Editing an antibody Fv against a DUF2203 family protein

The target is a DUF2203 family protein from Acidimicrobiales: MDSIGDIENVGMIEARHAKVTSTDKTTNLDVPVTGDLTLDEMEAVLLDSAIELGLYFSRITVLGTKQYPGNRHWHLKQGPGQRGCLDVTYWPAGPLMWISMRNYEPAWVHAYGSRLGSELKRRFA

The starting Fv, with each chain numbered sequentially: VH: QVQLVQSGAEVKKPGASVKVSCKASGYTDTYYNINWVRQAPGQGLEWIGVIYYVYGQIWLDQKFKDRVTITVDKSTSTAYMELSSLRSEDTAVYYCARGDQIQGSLRYWGQGTLVTVSS VL: EIVLTQSPATLSLSPGERATLSCRASESVDDRDDKLLNWFQQKPGQPPKLLIHAADNLQSGVPSRFSGSGSGTDFTLTISSLEPEDFAVYFCQQWDDFVTTFGGGTKVEIK

All structures here are computed models, and all binding outcomes are predictions drawn from them, not measurements.

The first variant carries heavy-chain I102S, in CDR-H3, where the isoleucine only grazes target Arg59, Ile60 and Thr61. It is predicted to outbind the starting design and becomes the parent. Ser102 makes a backbone hydrogen bond to target Arg59, and heavy-chain Gln101 pairs backbones with target Ile60. The smaller residue probably lets the loop settle against this strand.

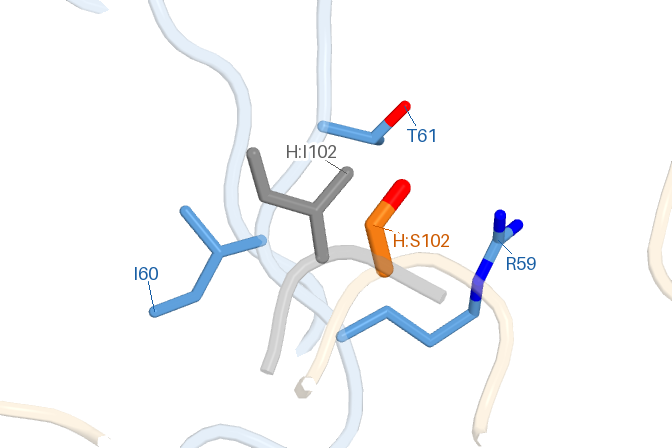
Heavy-chain I102S beside target Arg59, Ile60 and Thr61, with the old side chain gray, the new one orange and the target blue. Only one of the repeated predictions is pictured each time, with dashes for its possible hydrogen bonds; the text goes by what most predictions agree on, which may be fewer bonds.

Next, heavy-chain Y31I/Y55K/S102R comes with light-chain D34N. The tyrosines cover target Glu43, Leu47, Ile51 and Ile60, while the serine and aspartate hold target Arg59. The predicted effect is unfavorable, so the parent stays. Heavy-chain Ile31 loses contact, light-chain Asn34 cannot keep the salt bridge, and heavy-chain Arg102 reaches target Glu43 but lies near the like-charged Arg72. Any of these could contribute.

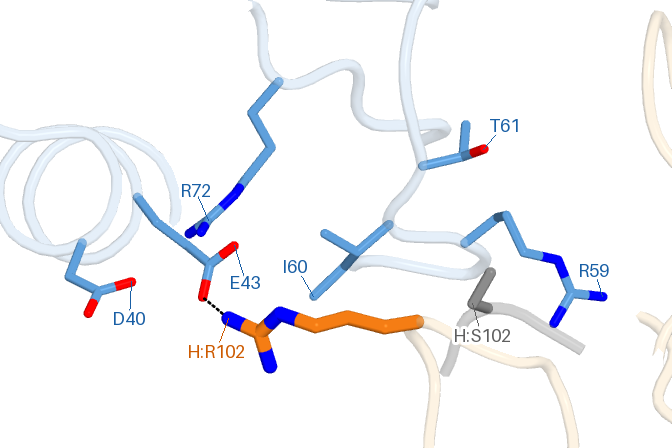
Heavy-chain S102R with target Glu43, Ile60 and Arg72.

Heavy-chain Q103T and light-chain V99I replace a glutamine that skims target Arg59 and a valine resting on target Pro80. The predicted effect is stronger binding, and both edits are kept. The pose shifts, with Ile99 still on the proline and Thr103 making no steady contact. The contacts do not explain the gain.

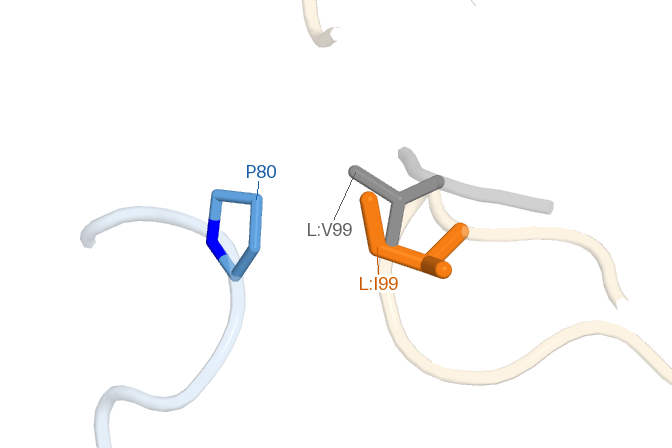
Light-chain V99I with target Pro80.

Heavy-chain Y31W/W59I is combined with light-chain D33N/I99V. Heavy-chain Tyr31 touches target Leu47 and Phe57, and heavy-chain Trp59 covers target Tyr56, Gly79 and Pro80. Light-chain Ile99 shares that proline, while light-chain Asp33 has no steady partner. Predicted affinity falls sharply, and the variant is dropped. The new tryptophan makes ample contact, but heavy-chain Ile59 keeps only the proline and light-chain Val99 loses it, so thinner packing there is a plausible cause.

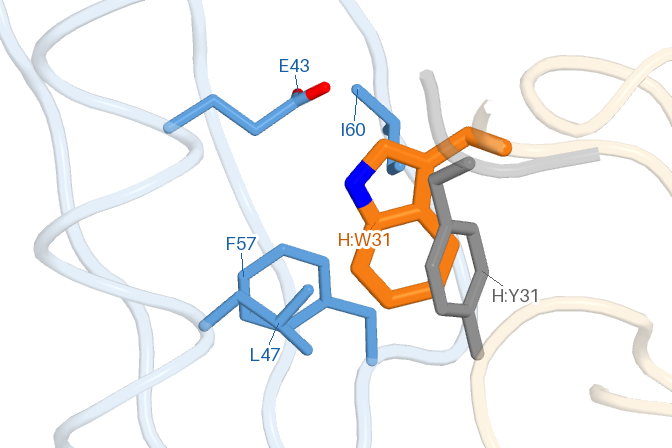
Heavy-chain Y31W with target Glu43, Leu47, Phe57 and Ile60.

The parent is altered by heavy-chain G99R, at a position without steady contact, and light-chain F98P, whose CDR-L3 ring lies against target Tyr56 to Ser58, Lys77, Gly79 and Pro80. Its modelled grip loosens greatly, and neither edit is kept. In a shifted pose, Pro98 touches only target Pro80 and Arg99 finds no partner. Either the lost ring or the added bulk at the base of CDR-H3 could be responsible.

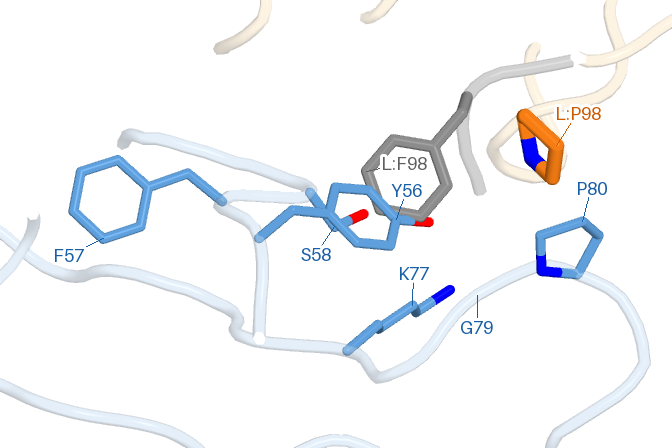
Light-chain F98P with target Tyr56, Lys77 and Pro80.

Heavy-chain Y31F with light-chain F98M replaces that same ring, along with a tyrosine hydrogen-bonded to the backbone of target Phe57. This variant is predicted to underperform the parent and is set aside. Phe31 packs well but lacks the hydroxyl for that bond, and Met98 reaches only target Tyr56 and Ser58. Both losses may matter.

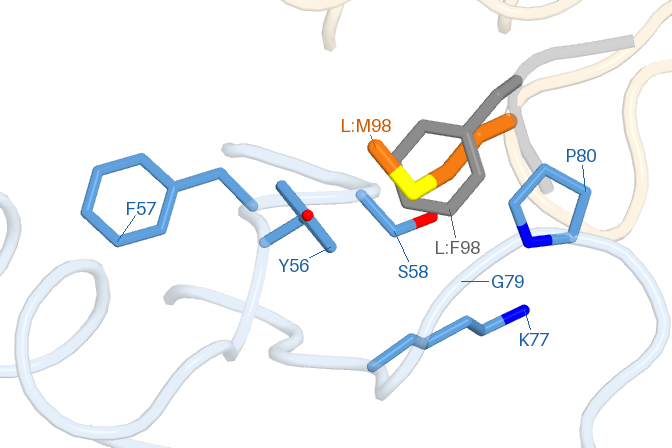
Light-chain F98M with target Tyr56, Ser58 and Pro80.

Heavy-chain S102G and light-chain L36I change a serine bonded to target Arg59 and Thr61 and a leucine leaning on that arginine. The computed effect is unfavorable, and the parent stands. Neither replacement holds the target, and heavy-chain Gln101 loses its bonds to target Ser58 and Ile60. Glycine may leave CDR-H3 too flexible, though the leucine edit could also be at fault.

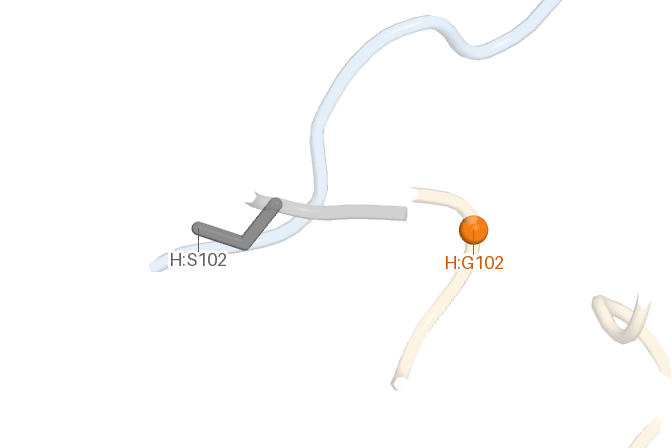
Heavy-chain S102G, with the parent laid onto the variant's pose.

Heavy-chain Y55Q comes with light-chain D34E/D96Y/F98P. The tyrosine touches target Leu47, Ile51 and Tyr56. On the light chain, Asp34 pairs with target Arg59, Asp96 has no steady partner, and Phe98 sits as before. Binding is expected to strengthen, and this becomes the parent. The pose shifts: heavy-chain Gln55 bonds to the backbone of target Phe57, light-chain Glu34 keeps the salt bridge, and light-chain Tyr96 engages target Lys77, Arg83 and Gly84. Heavy-chain Tyr31 now bonds to target Glu43 and Arg72. No single edit can be credited, but light-chain Pro98, here against target Tyr56, Gly79 and Pro80, is evidently tolerated in this company.

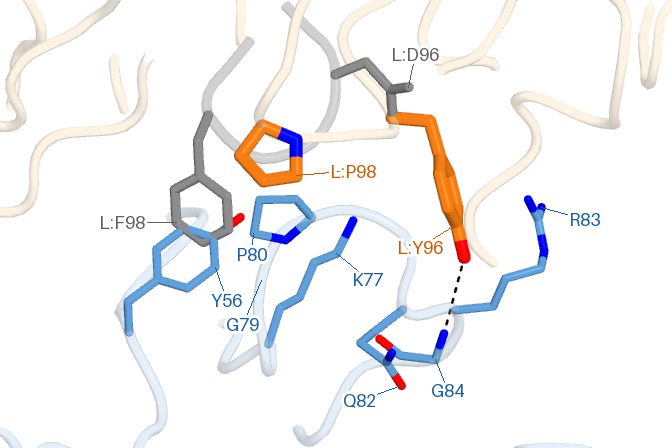
Light-chain D96Y/F98P with target Tyr56, Lys77, Pro80 and Arg83.

Heavy-chain Y31R, alone, replaces the tyrosine now touching target Glu43, Ile60 and Arg72. Predicted affinity stays about level, and the tyrosine is retained. Arg31 forms salt bridges with target Asp40 and Glu43, a gain perhaps offset by lost hydrogen bonds and repulsion from target Arg72.

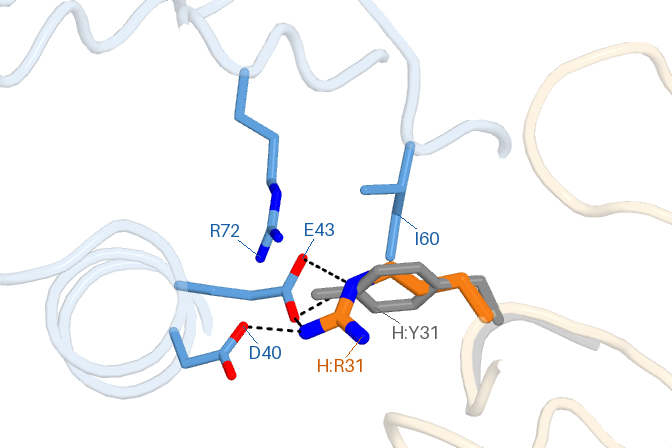
Heavy-chain Y31R with target Asp40, Glu43, Ile60 and Arg72.

Heavy-chain Y31R/V54L repeats that edit and enlarges a CDR-H2 valine touching target Ile60. The modelled grip is much as it was, and the parent stays. Arg31 makes the same salt bridges, while Leu54 lies against target Glu43 and Phe57, apparently an even exchange of contacts.

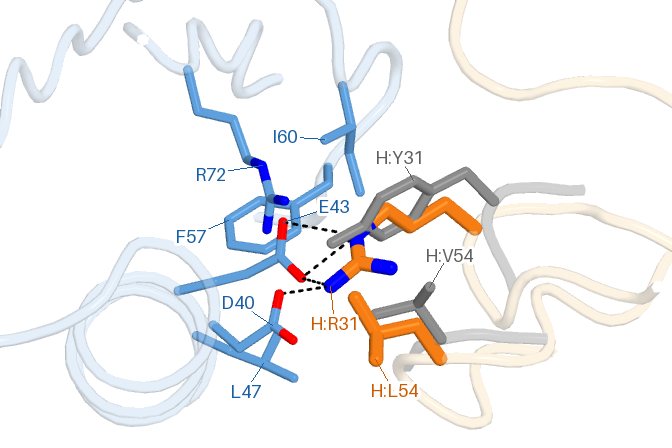
Heavy-chain Y31R/V54L with target Asp40, Glu43, Phe57 and Ile60.

Heavy-chain V54L is now paired with light-chain E34I, changing the valine on target Ile60 and the glutamate bridged to target Arg59. The variant is predicted to outbind the parent and replaces it. Leu54 sits as before, Ile34 lies along the arginine, and light-chain Asp31 takes over the salt bridge. Since V54L looked neutral earlier, E34I is the likelier contributor, although it is not tested alone.

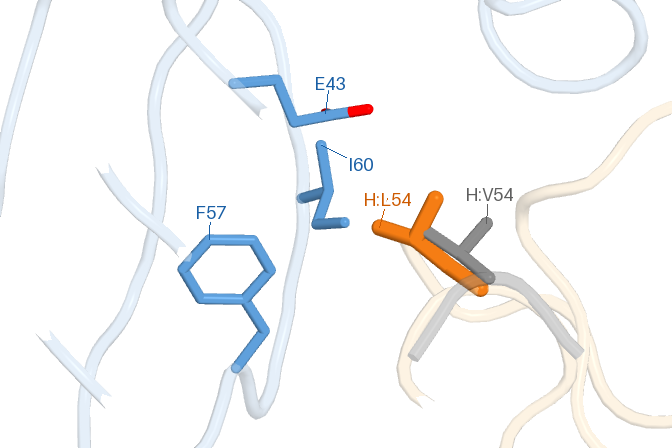
Heavy-chain V54L with target Glu43, Phe57 and Ile60, the parent laid onto the new pose.

Heavy-chain Q101W comes with light-chain R32H. The glutamine bonds to the target backbone at Phe57, Ser58 and Ile60, and the arginine contacts target His75, Cys85 and Arg102 while bridging to Asp87 and Glu105. The prediction is unfavorable, and both are dropped. Trp101 keeps the backbone pairing but loses the side-chain bonds, while His32 bonds to target Arg102 and Glu105 without salt bridges. Both probably give up useful polar contacts.

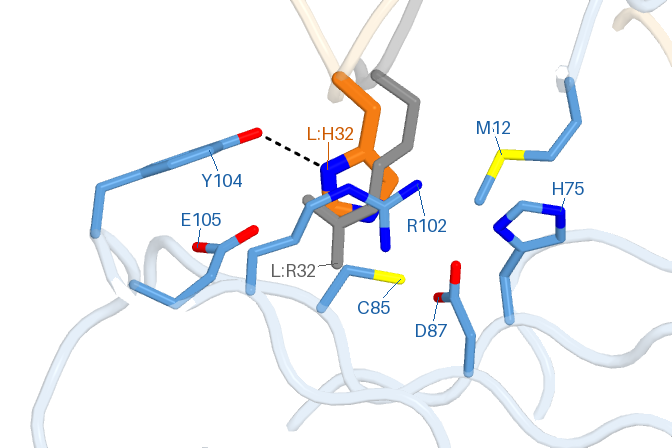
Light-chain R32H with target Asp87, Arg102 and Glu105.

Heavy-chain D100N and light-chain Y96T change an aspartate without steady contact and the tyrosine lying against target Arg83. Binding is expected to weaken, so the parent is kept. Asn100 merely brushes the target's N-terminus, while Thr96 and light-chain Ser28 both let go of the arginine. Losing that hold may explain the result, though the pose also shifts.

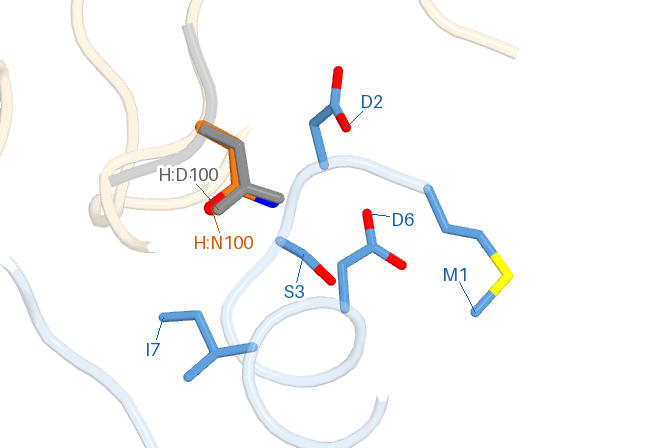
Heavy-chain D100N with target Asp2, Ser3 and Ile7.

Heavy-chain Y31R/Y52L/Q101Y is tried with light-chain D33G. Heavy-chain Tyr31 and Gln101 make the hydrogen bonds already described, heavy-chain Tyr52 grazes target Tyr56 to Ser58, and the aspartate has no steady partner. Predicted affinity decreases, and nothing is carried forward. Arg31 finds its salt bridges and Leu52 meets target Tyr56, but Tyr101 loses the glutamine's side-chain bonds and heavy-chain Ser102 its bond to target Arg59. A poorer fit to the strand is a plausible cause.

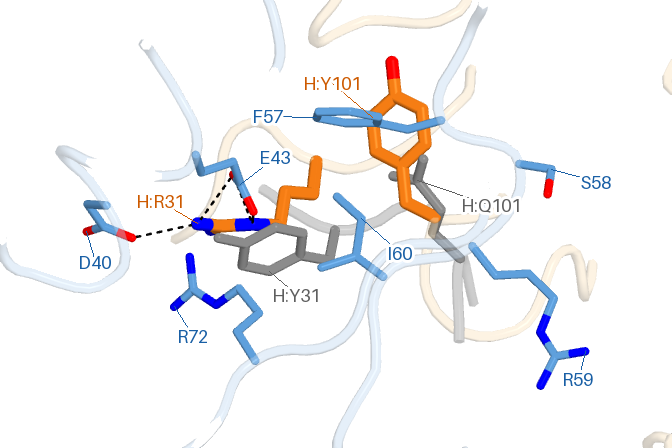
Heavy-chain Y31R/Q101Y with target Asp40, Glu43, Phe57 and Ile60.

The parent is altered by heavy-chain Q101H alone, at the glutamine bonded to the target strand. Its modelled grip loosens, and the glutamine stays. His101 preserves packing and backbone pairing with target Ile60, but not the bonds to target Phe57 and Ser58. This is the cleanest evidence that those bonds matter.

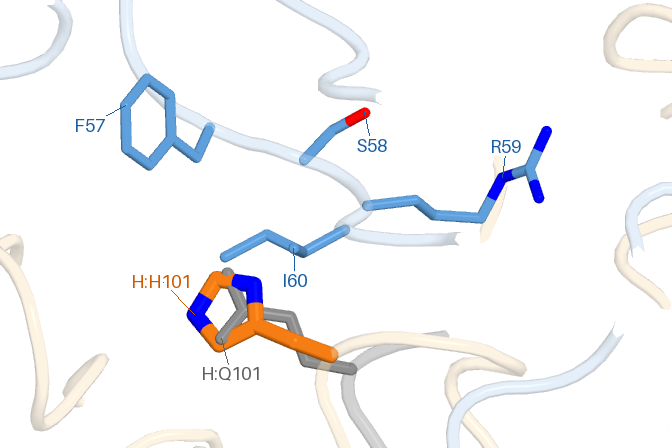
Heavy-chain Q101H with target Phe57 to Ile60.

Heavy-chain Q101R with light-chain Y96G replaces that glutamine and the tyrosine on target Arg83. The variant is predicted to underperform the parent by a wide margin and is discarded. Arg101 trades the glutamine's side-chain bonds for a salt bridge to target Glu43, close to the like-charged Arg72. Light-chain Gly96, Glu27 and Ser28 all lose target Arg83. Disturbing both regions together may explain the size of the drop.

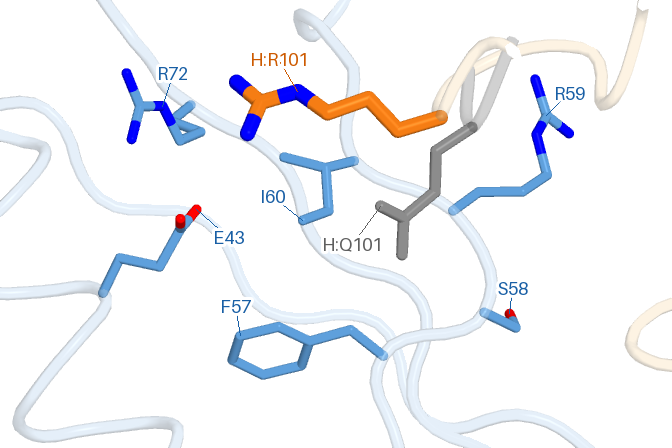
Heavy-chain Q101R with target Glu43, Ile60 and Arg72.

The best design carries heavy-chain V54L/Y55Q/I102S/Q103T and light-chain D34I/D96Y/F98P/V99I. It has a confidently modelled interface and is predicted to bind far better than the start: VH: QVQLVQSGAEVKKPGASVKVSCKASGYTDTYYNINWVRQAPGQGLEWIGVIYYLQGQIWLDQKFKDRVTITVDKSTSTAYMELSSLRSEDTAVYYCARGDQSTGSLRYWGQGTLVTVSS VL: EIVLTQSPATLSLSPGERATLSCRASESVDDRDIKLLNWFQQKPGQPPKLLIHAADNLQSGVPSRFSGSGSGTDFTLTISSLEPEDFAVYFCQQWYDPITTFGGGTKVEIK

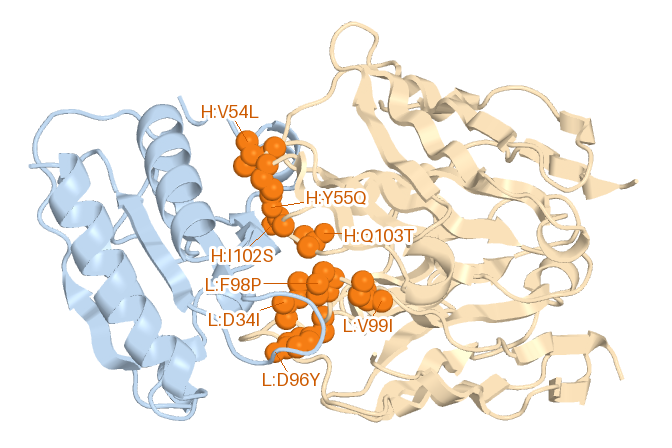
The final complex, with the target pale blue, the binder pale orange and side chains that differ from the start as orange spheres.

The predictions favor a binder that hydrogen-bonds to the target backbone from Phe57 to Ile60, using heavy-chain Gln55, Gln101 and a small polar Ser102. Beside these, heavy-chain Tyr31 suits the oppositely charged target pair Glu43 and Arg72, and arginine does about as well. Target Arg59 appears to prefer hydrophobic neighbors, light-chain Ile34, Leu36 and Trp95, with light-chain Asp31 supplying the countercharge. Target Pro80 is covered by heavy-chain Trp59 and the nonpolar light-chain Pro98 and Ile99. The ring of light-chain Tyr96 holds target Arg83, and the positive light-chain Arg32 meets target Asp87 and Glu105.

The predictions most clearly disfavor replacing heavy-chain Gln101 with a ring or arginine. On the less direct evidence of combined edits, they also disfavor shrinking heavy-chain Trp59 or light-chain Tyr96, giving up the salt bridges of light-chain Arg32, and placing CDR-H3 arginines near target Arg72.